Q: The target is an acyl carrier protein from Actinomycetes: MNKTDVVAVIIEELGARGCHLSGADLESDLIGAGMNSVNLVRVLSSLENRFDIEFDSSGFFTRPVTIARLEAEITSRVG

The starting nanobody, numbered sequentially along its chain, is: QVQLVESGGGLVQPGGSLRLSCAASGFTISNYAVAWFRQAPGKEREGVSWLLVSEGFATYVDSVKDRFTISRHNANNTVYLQMNMLKPEDTAIYYCAADSDLSAPLYNGDYAYWGQGTQVTVSS

The predicted pose of the binder on its target:
């Protein structure tokens, strides 16, 4: 699977929760772009299910969560 | 009146344990994000741990991971920070902070409510 496919899935999941971003917004802090923490935690759970992965949640909110960061973490965990 | 009160600080030897409490009054903590910050003399205040209380979702900075555990106790409207394997570099004033906006992440210290702080000193 490629970066563009992973990004597209992330954008879809964000849009399902009212956060409408595009490929131009890969480095935007999702909290600052309209996500609250509850919805973001739920997006993480949905992405874990869709990609059959487990995020390392223990350090997750110590720095900004962005589409680019999510894509990199997903790609590293799927193989 | 909205208030956060920390307790449980003290003097402890290296390798020891302490449990900090953050008791909330004037609001129900279960709808809040709650964080622990600390500030050592001459240093900037830094985030330590963060809890999304409704989801039970916890975050820790690398320096305390596997040693500190943040938890909630719904009946007491209280959040705890269990600190194990304490080191001299953990010496600081520890502050509890809370925000109902749920947009207050650990890396940004702009929280609506703050406690007065409790001193933790780790010294042999």

All structures here, and all verdicts on whether binding rises, falls or holds, are computed rather than measured.

Estimate whether the binder mutations A58→P + L106→Y improve, impair or maintain binding. A58 in CDR2 grazes target S57 and S58, and L106 in CDR3 grazes target F61 and T62.

A: They likely impair it severely, and the model cannot place this candidate reliably. Proline may distort the backbone between the binder's contact residues F57 and T59, or tyrosine may be too bulky. The starting design remains the incumbent.

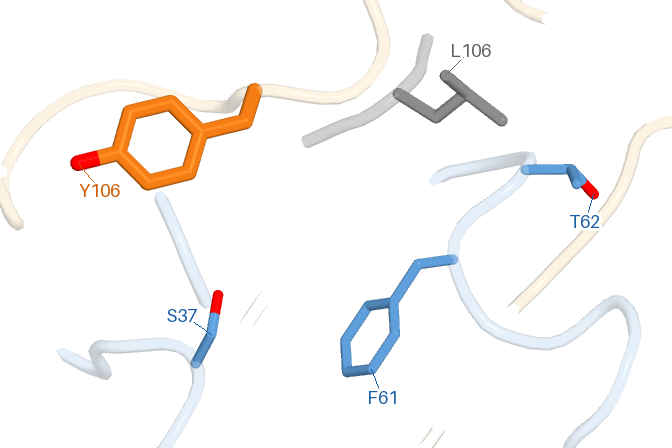
L106→Y overlaid on the earlier pose near target S37, F61 and T62, with the old side chain gray, the new one orange and the target blue. Each close-up shows one of several predicted models, with close polar atoms joined by dashes; the description keeps to bonds found in a majority of the models.

Q: Quick sanity check on N31→G + Y107→F: gain, loss or wash? N31 in CDR1 has no stable contact. Y107 in CDR3 hydrogen-bonds to target D29 and rests against T62, R63 and P64.

A: A predicted loss, with no dependable pose. Phenylalanine keeps the ring but lacks the hydroxyl that can bond to target D29. That is a plausible cause, though glycine could also unsettle CDR1.

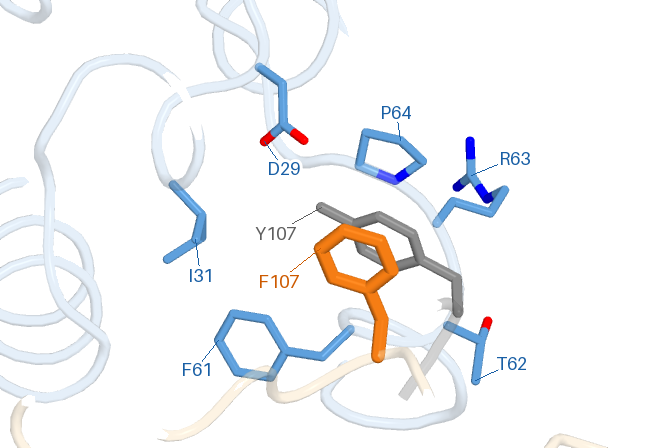
Y107→F beside target D29, T62, R63 and P64.

Q: How would F57→I + Y107→F change engagement with the target? Binder F57 lies against target V41, L44, S57, F60 and F61, while Y107 bonds to target D29.

A: Predicted engagement weakens sharply, and the binder's position becomes uncertain. Besides the missing hydroxyl, a branched isoleucine may cover this largely hydrophobic patch less well than a flat ring.

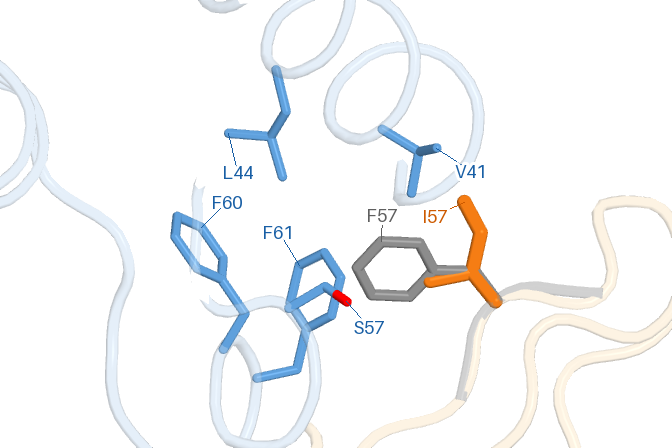
F57→I superimposed on the earlier pose among target V41, L44, F60 and F61.

Q: In the model, does W50→L + L52→M tighten or loosen the complex? Both are in CDR2, where W50 touches target S37 and F61, and L52 touches target S37, V38 and V41.

A: It loosens the modelled complex greatly, leaving no credible arrangement. Changing two neighboring hydrophobic shapes at once may spoil the fit against the target's helix, but their separate effects are unknown.

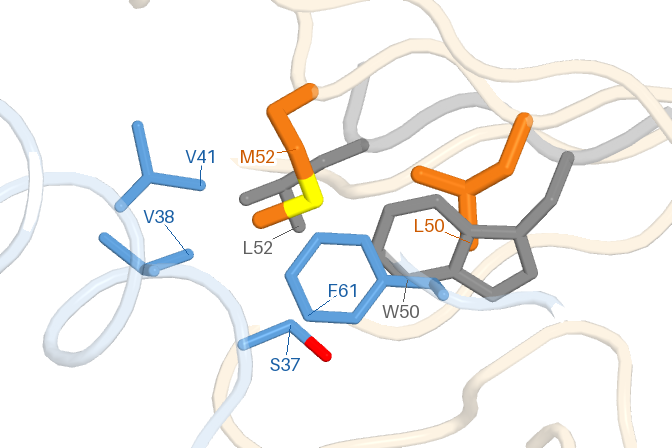
W50→L + L52→M near target S37, V38, V41 and F61.

Q: Estimate the effect of E55→M + L102→Y on binding. E55 in CDR2 forms a salt bridge with target R42. L102 in CDR3 touches target V38 and hydrogen-bonds to S37 through its own backbone.

A: Binding likely improves, making this the incumbent. M55 gives up the salt bridge and settles against target V41. Y102 keeps the backbone bonds and the V38 contact while reaching target N36, although binder L52 loses touch with target S37. Broader packing around this helix may outweigh an exposed charge pair, but neither mutation can take sole credit.

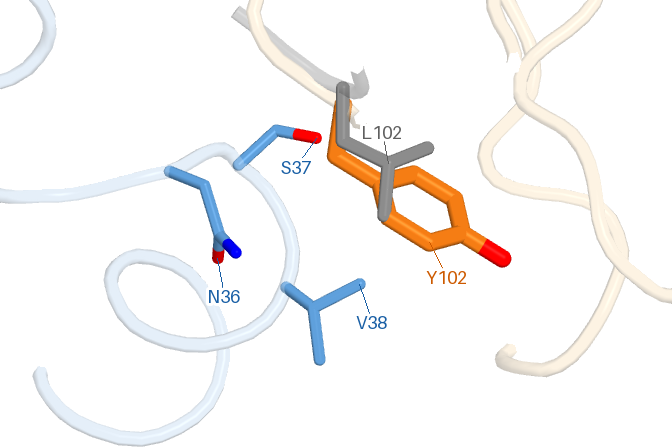
L102→Y beside target N36, S37 and V38.

Q: Is F57→L + A58→H a gain, loss or wash? Binder F57 covers the target patch around V41, L44, F60 and F61, and A58 only brushes target S57 and S58.

A: A large predicted loss, without a trustworthy pose. Leucine is hydrophobic but, like isoleucine, may leave the patch underfilled. Histidine could also crowd the space that alanine occupies.

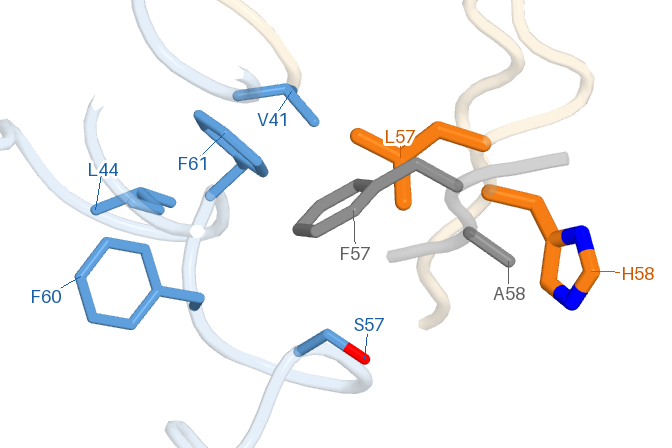
F57→L + A58→H near target V41, L44, S57, F60 and F61.

Q: How would F57→W + A58→R alter engagement? The same ring on the hydrophobic patch and the same lightly touching alanine are replaced.

A: Engagement is predicted to weaken greatly. W57 touches the same target residues as phenylalanine, R58 skims target S57, and binder L52 regains target S37. However, binder T59 loses its hydrogen bond to the target F61 backbone, and binder P105 leaves target I31. The larger side chains may shift their neighbors, so keeping an aromatic contact does not guarantee a fit.

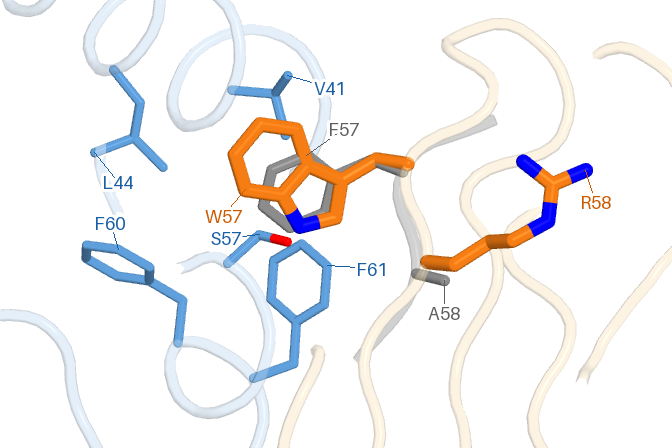
F57→W + A58→R near target V41, L44, S57, F60 and F61.

Q: Does S103→L + Y107→L tighten or loosen the modelled complex? S103 in CDR3 just reaches target I31. In the incumbent, Y107 bonds to target D29, lies along F61 through P64, and shares a backbone hydrogen bond with F61.

A: The prediction is much looser, with no settled pose. Leucine at 107 offers neither ring nor hydroxyl, which probably outweighs anything a larger residue at 103 adds.

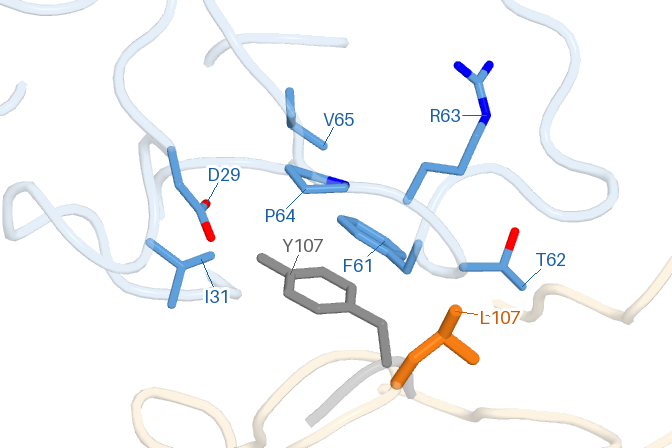
Y107→L near target D29, I31 and F61 through V65.

Q: Would S103→D + Y107→G improve, impair or maintain binding? The serine sits lightly on target I31, and the tyrosine spans target D29 and the F61 loop.

A: They likely impair it badly, and the docking is unreliable. Glycine removes the whole side chain at 107, while aspartate may be unwelcome near hydrophobic I31 and acidic D29 on the target.

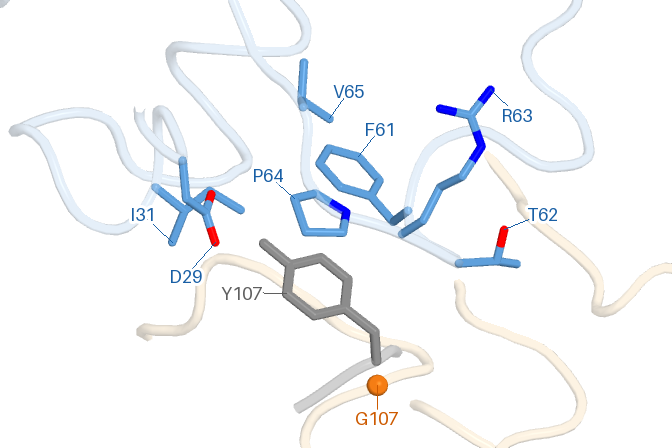
Y107→G mapped onto the earlier pose near target D29 and F61 through V65.

Q: Gain, loss or wash for F57→I + Y107→E? These binder rings cover the target's F60 patch and its D29 and P64 region, respectively.

A: A heavy predicted loss, with no convincing placement. Both rings disappear, and glutamate may be repelled by target D29 even with R63 nearby.

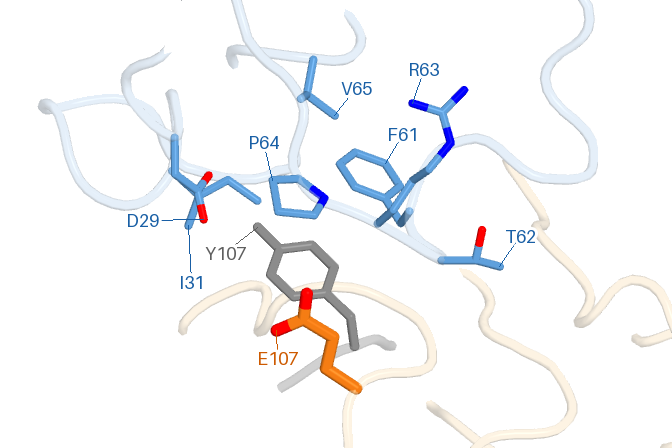
Y107→E overlaid on the earlier pose near target D29, R63 and P64.

Q: What would S103→N + Y107→F do to engagement? S103 grazes target I31, and Y107 supplies the hydrogen bond to target D29.

A: Modelled engagement falls steeply, and the pose is unresolved. Phenylalanine at 107 has now fared poorly with three different partner mutations. That points to the hydroxyl, although no candidate isolates it.

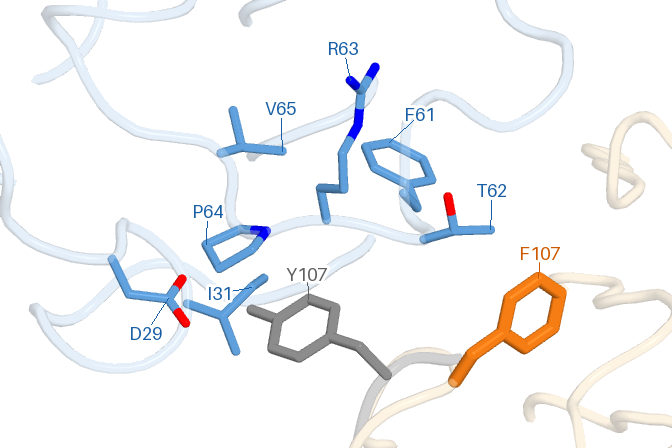
Y107→F near target D29, I31 and F61 through V65.

Q: In the model, does D101→Q + P105→G tighten or loosen the complex? Both are in CDR3, where D101 brushes target N36 and P105 rests on target I31 and F61.

A: It tightens the modelled complex and becomes the incumbent. Q101 still only brushes target N36, and G105 merely skims target F61. Elsewhere, binder Y60 now packs against target S58, and binder L106 against target T62. Removing proline may let the loop settle, or removing a negative charge may suit this acidic target. The direct contacts alone do not explain the gain.

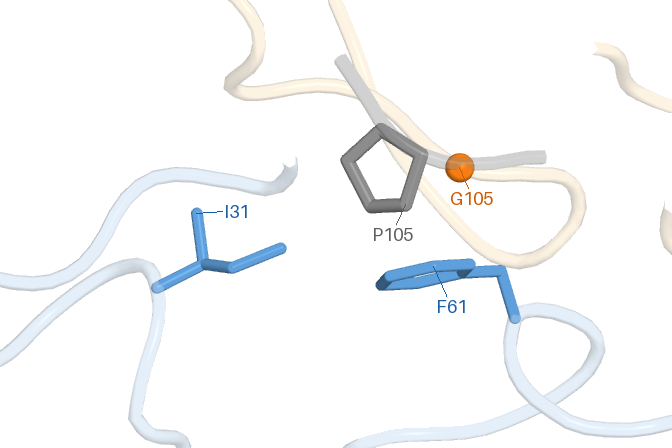
P105→G beside target I31 and F61.

Q: Estimate how S103→T + D110→E affects binding. S103 has marginal contact with target I31, while D110, also in CDR3, has no lasting contact.

A: Binding is likely maintained at about the same level, so the incumbent stays. T103 now packs against target I31, presumably through its added methyl, and E110 remains out of contact. An extra contact need not bring a net benefit.

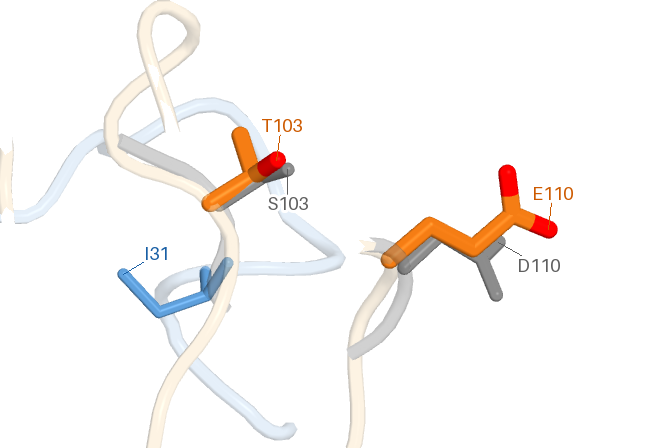
S103→T + D110→E, with target I31.

Q: Quick check on G105→L + Y107→Q: gain, loss or wash? G105 skims target F61, and Y107 bonds to target D29 while lying on T62, R63 and P64.

A: A large predicted loss, with the binder's placement in doubt. Glutamine can hydrogen-bond but probably cannot reproduce tyrosine's reach and flat surface. Leucine may also restrict the loop at 105.

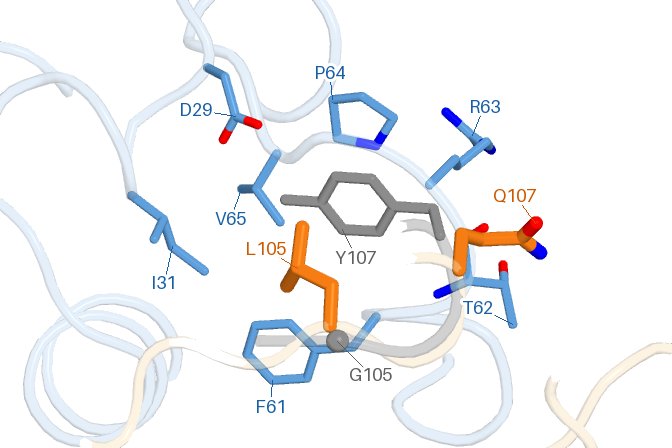
G105→L + Y107→Q superimposed on the earlier pose near target D29, I31 and F61 through V65.

Q: How would M55→L + T59→Y change engagement? M55 touches target V41. T59 in CDR2 sits against target G59 and F61 and hydrogen-bonds to the F61 backbone.

A: Predicted engagement is far weaker, and no reliable pose emerges. Tyrosine probably cannot fit where the small threonine bonds so close to the target's backbone. The branched leucine at 55 may contribute too.

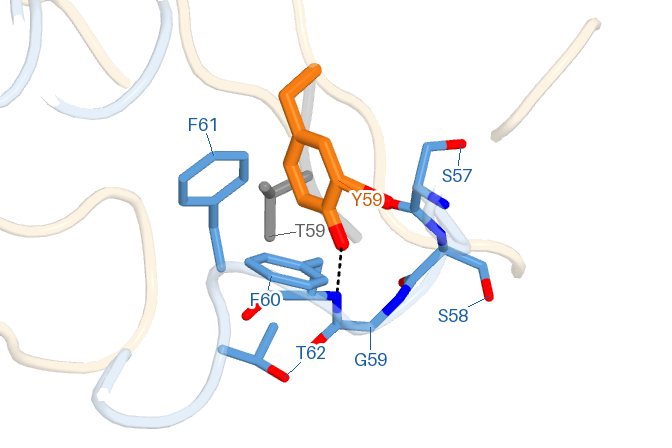
T59→Y beside the target loop from S57 to T62.

Q: Does W50→L + S103→T tighten or loosen the complex in the model? W50 lies against target S37 and F61, and S103 grazes target I31.

A: It tightens the modelled complex, and this candidate takes over as incumbent. L50 only skims target F61, while T103 packs against target I31. Binder L52 gains target S37 but loses V41, binder M55 gains target V38, and binder Y60 loses its packing on target S58.

Since T103 made little difference alongside E110, the smaller residue at 50 may be helping CDR2 reseat. The earlier setback with L50 could then reflect M52 or the different background, though neither inference is tested alone.

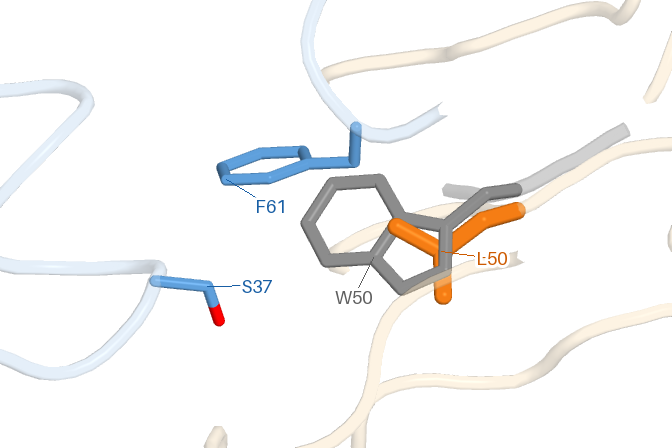
W50→L beside target S37 and F61.

Q: Estimate whether Y102→N + L106→F improves, impairs or maintains binding. Y102 covers target N36 and V38, with its backbone bonded to S37. L106 touches target T62 and shares a backbone hydrogen bond with F61.

A: It likely impairs binding severely, with no dependable pose. Asparagine lacks the hydrophobic surface that leucine and tyrosine both offer target V38. A ring at 106 may also disturb the backbone pairing, consistent with the earlier tyrosine result there.

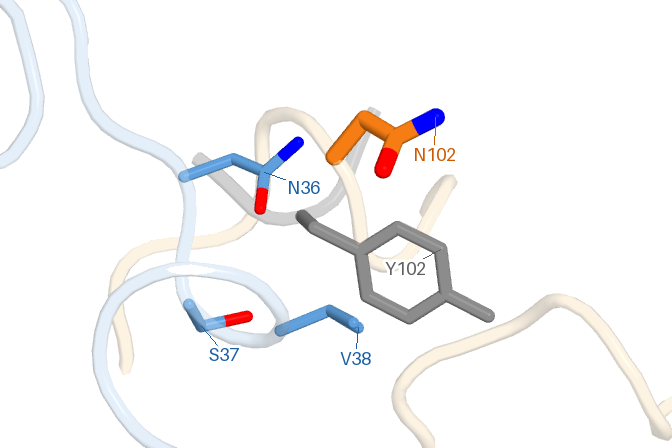
Y102→N mapped onto the earlier pose near target N36, S37 and V38.

Q: Which design comes out best overall?

A: The one carrying W50→L + E55→M + D101→Q + L102→Y + S103→T + P105→G. It is predicted to bind far better than the start, with moderate confidence in its interface.

Its sequence is: QVQLVESGGGLVQPGGSLRLSCAASGFTISNYAVAWFRQAPGKEREGVSLLLVSMGFATYVDSVKDRFTISRHNANNTVYLQMNMLKPEDTAIYYCAADSQYTAGLYNGDYAYWGQGTQVTVSS

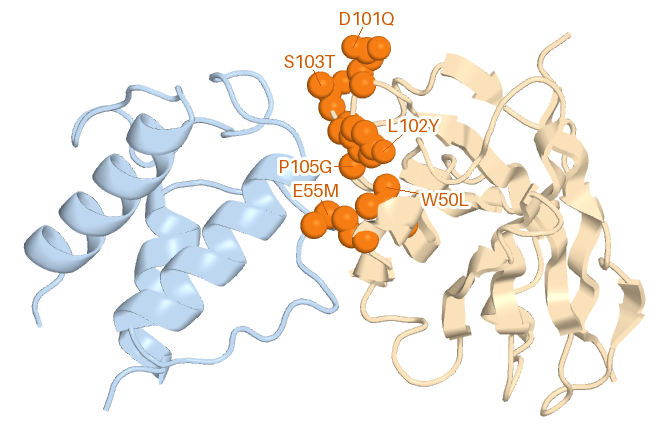
The final complex, with the target pale blue, the binder pale orange and the mutated side chains as orange spheres.

Q: What does this target want from a binder?

A: The predictions favor phenylalanine at binder position 57, on target V41, L44, F60 and F61, and tyrosine at 107, bonding to target D29 and lying along T62 through P64. Around target V38, they favor hydrophobic surface from binder L52, M55 and Y102.

The favored design also holds the target's loop with hydrogen bonds, from binder T59 and the L106 backbone to target F61, and from the binder's Y60 backbone to target S58. Framework K65 adds a salt bridge to target D56. Leucine at 50, glutamine at 101, threonine at 103 and glycine at 105 suit this arrangement.

The predictions argue against replacing binder F57 or Y107, adding bulk at 58, 59 or 106, or putting a small polar residue at 102. Because the mutations come in pairs, each single-position preference remains an inference.